Edits to an antibody Fv against a Dabb family protein

The target is a Dabb family protein from Oceanispirochaeta.

Target sequence: MIKHVVMWTLKDKTKAEELKKAIDSMKGKISSLTDIECGINYNENADCDLVLISMHKTRQDLDAYQVDPIHKEVGVLIGGSVSSRHAVDFEY

Starting design, numbered sequentially along each chain: VH: QVHLEESGGGLVKPGGSLRLSCVASGFTFSSYWMSWIRQAPGKGLEWLSYISSTGSVTSNADSMKGRFTISRDNARSSLYLQVHSLRVEDTAVYYCARNSPDFDYVHDVFAHWGQGTLVTVSS VL: QSALTQPPSASGTPGQRVTISCSGSSSDSGRYLVHWYQQLPGTAPKLLIYSDDQRHSGVPDRFSGSRSGTSASLAISGLRSEDEADYYCAALDISKDETVFGTGTKVTVL

Structure prediction before any mutation:
């Protein structure tokens, strides 16, 4: 099992709910995506504004998720909205 | 320091085949998606293909499907492009490029490029 | 997506501001993120700007990017002789899963 964790800072923090809605909308729609969760930071002292946590059965499923048409549409929205990205991928 | 070095170019007749190679160093090759991009003399850039970090996902430009096959050997930190049925219009410098992990779309931004290998298709 | 259209050339004198446009066909398939590359003569392309307006590490702040609708722009302020190069925009065609490069712009410093 793989967890893919991505944290972003947003260009416009007021967009966080819109981005969370878009990310959450992928749940159950991508066969290579076992589960997904999106959180909005509540701590004004934290480094990042938004987190995505996705789960995949294999590293190959993570690759397939990243090229899924549904993911690409959400990824374009995210890419236009963020000013930094940090990621960790790990087996559990 | 990221380094990408292409090889395997040269002169080939129309209808011929070549295998292009790209050896990577200065980073964990198996963690990065890779692409091939070409440029005909005096012309613009043309994306050809990408391969995922595991090698399980590949994609080719529609115009190249059936003639070009991307592959990788993570144990050797090497990327390959097998080119078949070469035509005069395939004459170009072929670049390997590392897709950038700084974005959610790791396959459409290229921050690191090799210096290219020239393929000349001529009778 | 067929092509991203750029002017074939642009020019300026040292210290001037030069802008390069990048436009695609109507976006019936969604939003584009536009990236910009510099290619000095005889060298591989170098990433300048990604995701419309994000400057890549080490790129001078006199290079800036912006996008309005289906049109993107690269601006070079304080033009210098070393900026003489070819410039390419690029974007993902989501429906084909292909990166599309623009037609290219040769910038000449007079």

All structures and outcomes here are computed, and none is measured.

Trial 1. Heavy-chain S56A ranks about level with the starting design. Alanine gives up the CDR-H2 serine's hydrogen bond to target D63 but still rests against target Q60, so that bond appears dispensable. The starting sequence remains the working design.

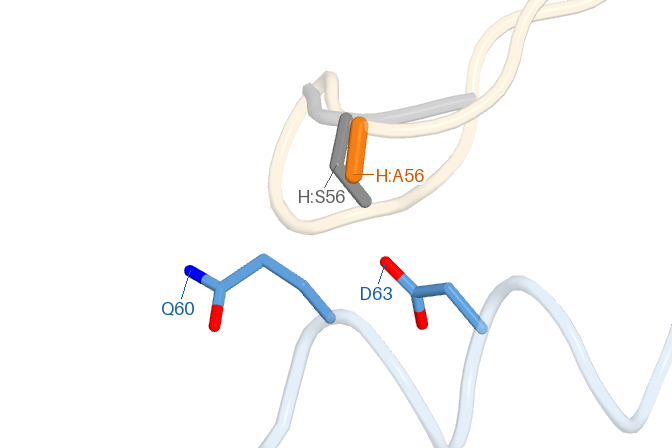
Heavy-chain S56A beside target Q60 and D63, with the old side chain gray, the new one orange and target residues blue. Dashes in these pictures mark polar contacts in a single prediction; the text follows the consensus of the predictions, so the two can differ.

Trial 2. Heavy-chain S52K + light-chain L33W + D97Y ranks far worse and is discarded. No reliable pose emerges. Originally, heavy-chain S52 hydrogen-bonds to target D63, light-chain L33 lies against target V76 and G79, and light-chain D97 pairs with target K72. Crowding or lost charge pairing could be responsible.

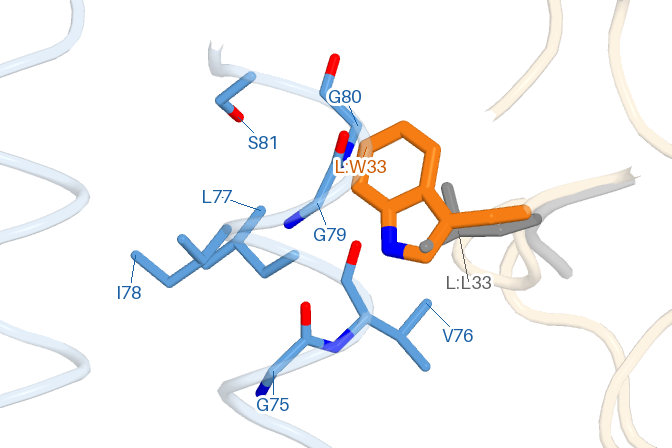
Light-chain L33W, laid onto the earlier pose, near target G75 to S81.

Trial 3. With heavy-chain S53N + light-chain D97N, predicted binding is weaker, and neither edit is kept. Heavy-chain position 53 only grazes target D63 either way. In CDR-L3, the salt bridge to target K72 becomes a neutral hydrogen bond, a plausible cost, although heavy-chain T54 also loses its backbone hydrogen bond to target D63.

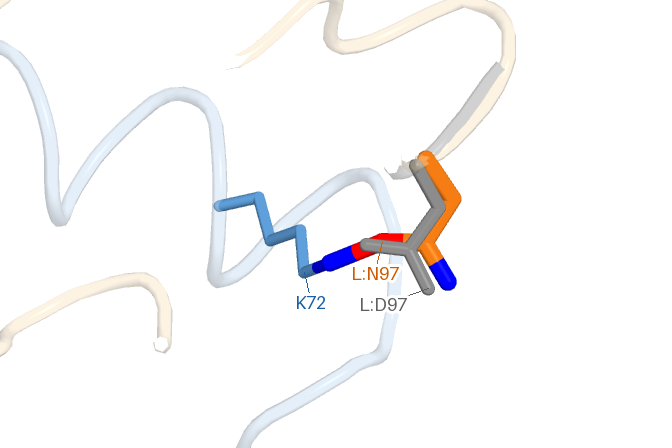
Light-chain D97N with target K72.

Trial 4. Heavy-chain T54K + V57L ranks worse and is dropped. Threonine packs against target R59 and hydrogen-bonds to target D63, whereas lysine finds no stable partner. Leucine trades target V67 for A64, and heavy-chain S52 loses its bond to target D63. This aspartate seems better served by short hydroxyl side chains than by a long cation.

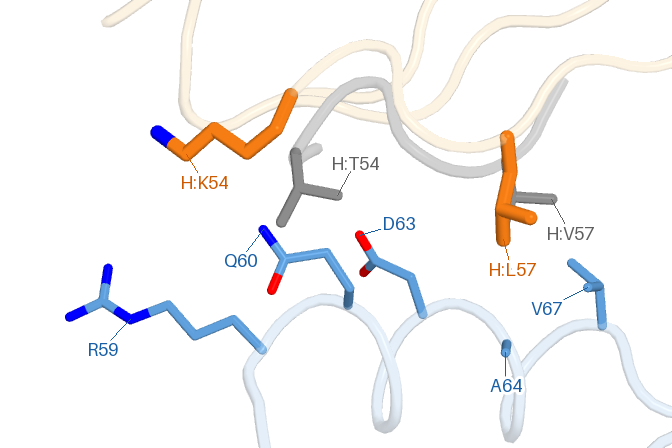
Heavy-chain T54K and V57L near target R59, D63, A64 and V67.

Trial 5. Heavy-chain V57D weakens predicted binding and is rejected. Valine lies against target D63 and V67. Aspartate still reaches V67 but brings a negative charge close to D63, so repulsion is the likely cause.

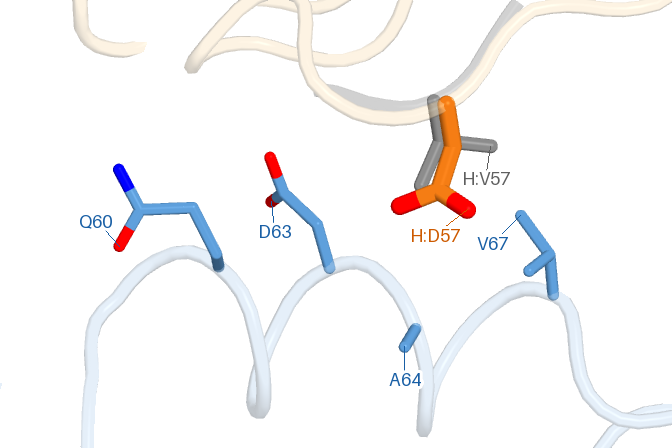
Heavy-chain V57D near target D63 and V67.

Trial 6. Heavy-chain V106N + light-chain L92D ranks better and becomes the working design. The CDR-L3 leucine scarcely reaches target K72, while aspartate forms a salt bridge with it. In CDR-H3, asparagine brushes the same lysine, where valine has no lasting contact. The new charge pair is the likelier contributor, though it is not tested alone.

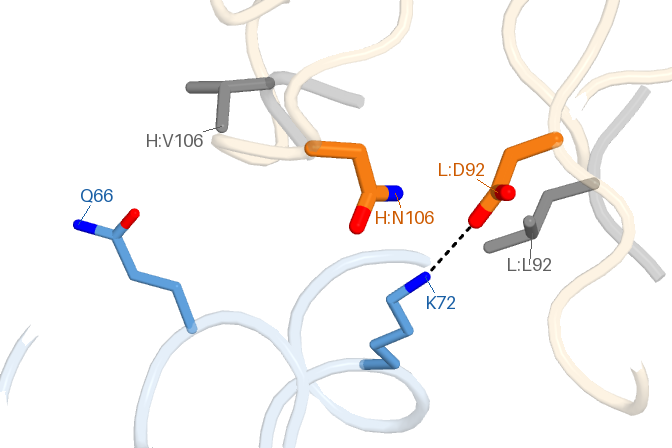
Heavy-chain V106N and light-chain L92D near target Q66 and K72.

Trial 7. Predicted binding is much weaker for heavy-chain S52Y + D102N, which is set aside. The complex has no dependable pose. Heavy-chain D102 only skims target R85 beforehand, so suspicion falls on the tyrosine, which may not fit where serine bonds to target D63.

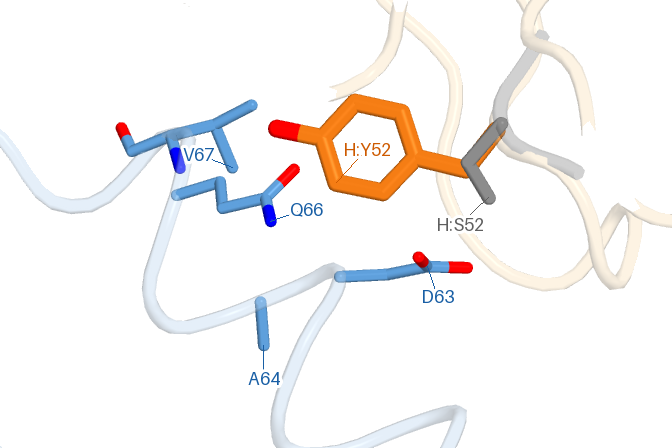
Heavy-chain S52Y, laid onto the earlier pose, near target D63, A64, Q66 and V67.

Trial 8. Heavy-chain Y50L + F103K + light-chain L33F ranks worse, leaving the working design unchanged. Leucine loses the tyrosine's faint contact with target V67. Lysine settles against target Q66, where the old phenylalanine grazes target R85, and the light-chain phenylalanine retains target G79. Light-chain D92 loses its salt bridge to target K72, which may outweigh the contacts gained.

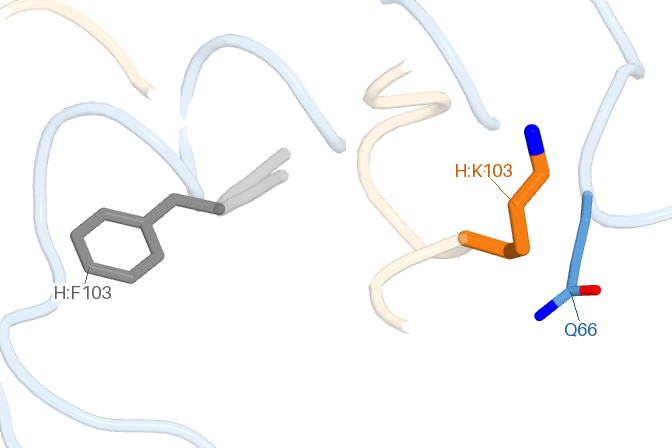
Heavy-chain F103K beside target Q66, with the old binder laid onto the new pose.

Trial 9. Heavy-chain Y105P + light-chain L33G + D92M gives weaker predicted binding and is not retained. The tyrosine's packing on target H4, Q66 and R85 disappears, as do the leucine's contact with target G79 and the aspartate's bridge to target K72. No replacement makes a stable contact, and the losses cannot be weighed separately.

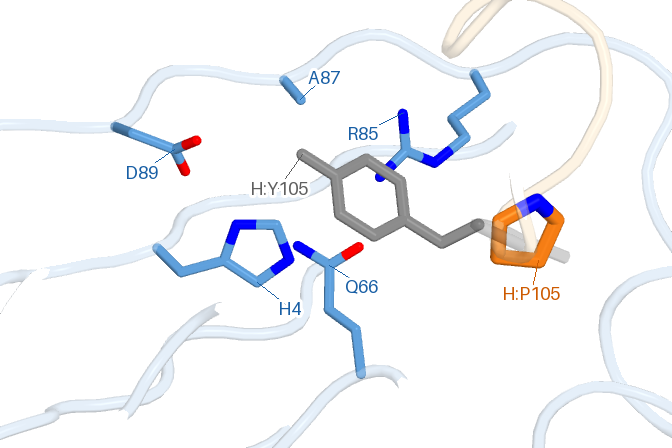
Heavy-chain Y105P near target H4, Q66 and R85.

Trial 10. Heavy-chain S53P + D102Y + Y105F ranks better, and all three edits enter the working design. Proline, like serine, hardly meets target D63. The new tyrosine packs against target R85, which aspartate only brushes. Phenylalanine lies on target G75 and I78 instead of H4, Q66 and R85, a nonpolar surface that plausibly suits a ring without a hydroxyl. The edits share the credit.

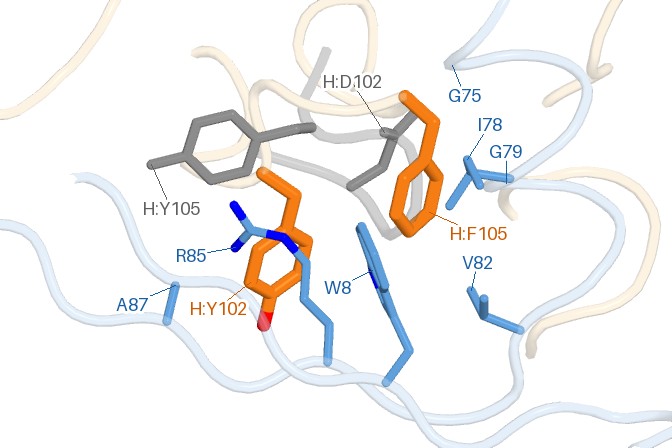
Heavy-chain D102Y and Y105F near target G75, I78 and R85.

Trial 11. For heavy-chain F103L + F105L + light-chain I94Y, predicted binding is weaker, so the working design stands. Heavy-chain L103 loses marginal contacts with target Q66 and R85, and L105 leaves target G75 and I78 for R85. The light-chain tyrosine keeps target K72 and E73 and hydrogen-bonds to the latter, but loses target P69. Reduced nonpolar packing may explain the decline.

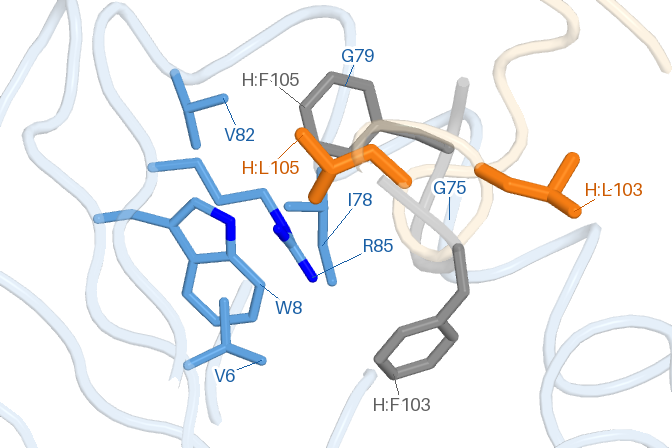
Heavy-chain F103L and F105L near target G75, I78 and R85.

Trial 12. Heavy-chain S52T + light-chain L33I ranks far worse and is discarded. Threonine preserves the hydrogen bond to target D63, and isoleucine adds target G80 to V76 and G79, so local contacts do not explain the drop. Elsewhere, heavy-chain W33 and V57 leave target D63, and the bridge from light-chain D92 to target K72 breaks. Branching near the backbone may shift the fit.

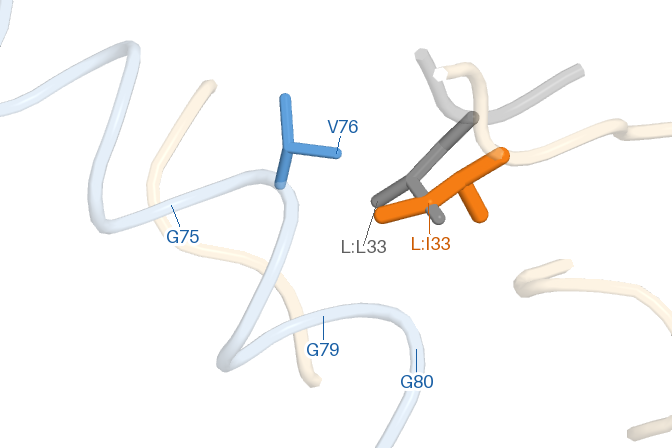
Light-chain L33I against target V76, G79 and G80.

Trial 13. Heavy-chain W33H + Y102N weakens predicted binding and is not adopted. The CDR-H1 tryptophan spans target D63, Q66 and V67, while the smaller histidine reaches only V67. Asparagine replaces the tyrosine's packing on target R85 with a backbone hydrogen bond. Both edits remove aromatic surface, which probably matters.

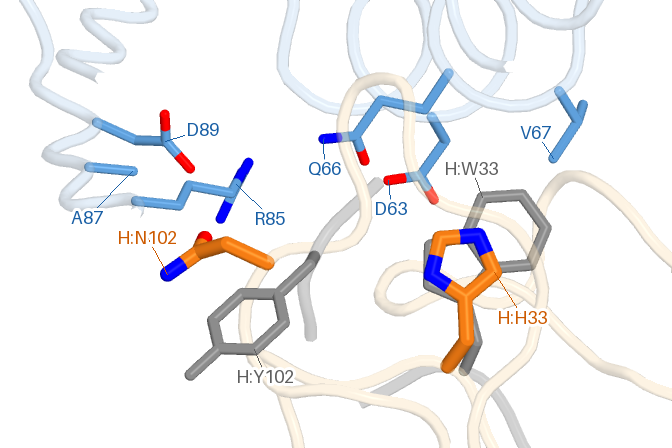
Heavy-chain W33H and Y102N near target D63, Q66, V67 and R85.

Trial 14. Heavy-chain F103Y + D104Y + light-chain L33T ranks far worse and is rejected. Heavy-chain position 103 stays marginal, while Y104 exchanges a salt bridge with target R85 for packing on target G79 and V82. The light-chain threonine loses the leucine's hold on target V76 and G79. Misplaced bulk or lost packing could each contribute.

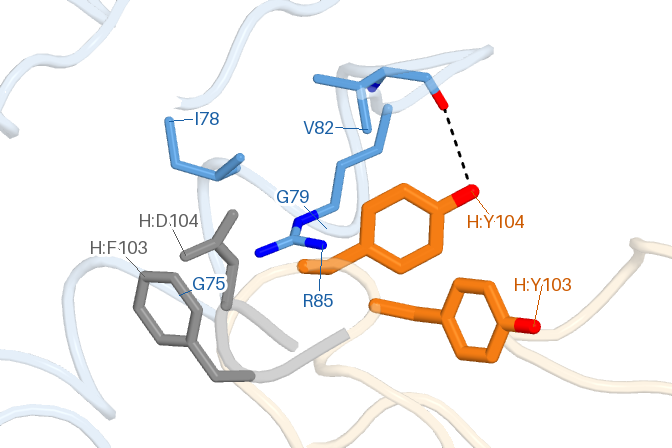
Heavy-chain F103Y and D104Y near target G79, V82 and R85, with the old binder laid onto the new pose.

Trial 15. Heavy-chain F103S strengthens predicted binding and joins the working design. Phenylalanine only grazes target Q66 and R85, and serine has no persistent contact, so the contacts do not account for the gain. Removing a poorly engaged ring may let CDR-H3 settle more comfortably.

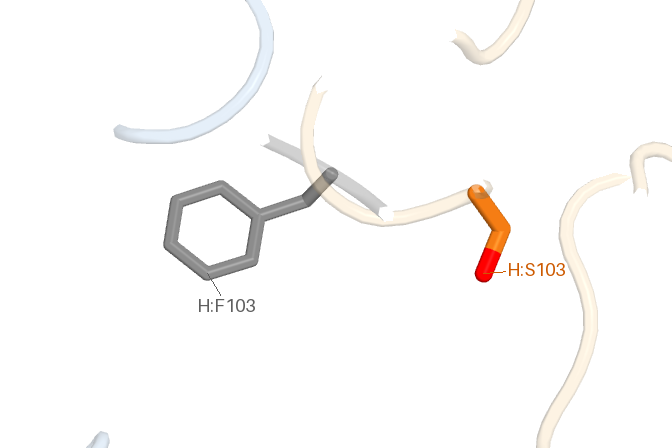
Heavy-chain F103S, with the old binder laid onto the new pose and no target residue close enough to draw.

Trial 16. Heavy-chain D104G leaves predicted binding essentially unchanged, and aspartate stays. Its salt bridge to target R85 and packing on target H4 and R85 give way to a backbone hydrogen bond with R85. Heavy-chain F105 gains target I78, and light-chain R31 pairs with target E73, perhaps compensating. The lost bridge therefore seems an insufficient explanation for trial 14.

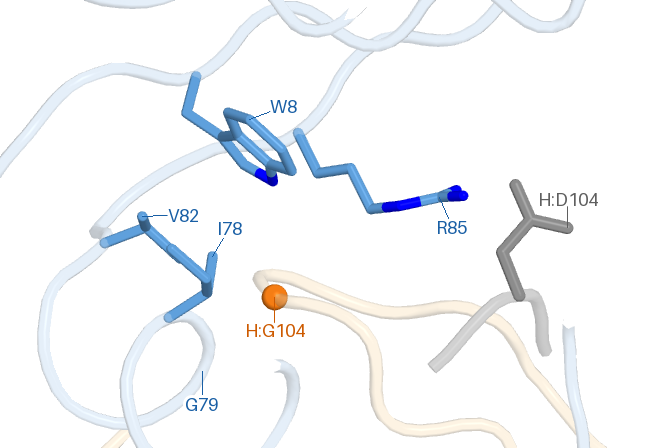
Heavy-chain D104G near target I78 and R85, with the old binder laid onto the new pose.

The best design is that of trial 15, carrying heavy-chain S53P + D102Y + F103S + Y105F + V106N + light-chain L92D. It ranks far better than the start, and its interface is predicted with confidence.

Final design: VH: QVHLEESGGGLVKPGGSLRLSCVASGFTFSSYWMSWIRQAPGKGLEWLSYISPTGSVTSNADSMKGRFTISRDNARSSLYLQVHSLRVEDTAVYYCARNSPYSDFNHDVFAHWGQGTLVTVSS VL: QSALTQPPSASGTPGQRVTISCSGSSSDSGRYLVHWYQQLPGTAPKLLIYSDDQRHSGVPDRFSGSRSGTSASLAISGLRSEDEADYYCAADDISKDETVFGTGTKVTVL

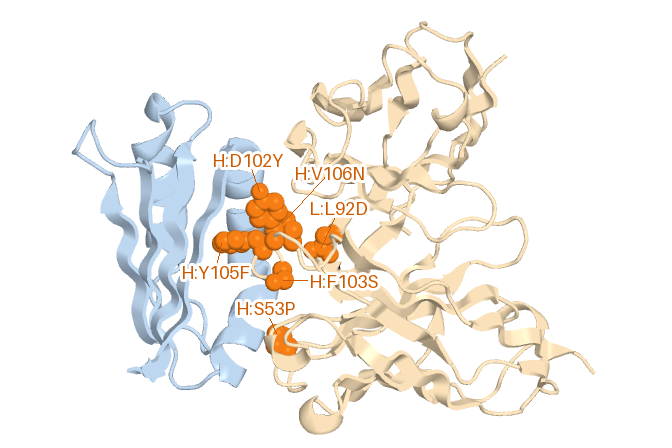
The final complex, with the target pale blue, the binder pale orange and side chains that differ from the start as orange spheres.

Around target D63, the predictions favor short hydroxyl side chains at heavy-chain 52 and 54, an uncharged valine at 57, and tryptophan at 33 reaching across to target Q66 and V67. Target K72 is best met by aspartates at light-chain 92 and 97, with light-chain I94 packed alongside. Nonpolar cover comes from light-chain L33 on target V76 and G79, and from heavy-chain F105, which finally lies on target W8, H71 and G75. Near target R85, the favored heavy-chain residues are tyrosine at 102, a small serine at 103, and aspartate or glycine at 104. Light-chain D53 pairs with target K11 but is untested.

The predictions argue against adding negative charge beside target D63, removing it near target K72, or replacing heavy-chain S52 or light-chain L33, even conservatively. Apart from the evidence of heavy-chain V57D, these warnings rest on combined edits and are correspondingly less certain.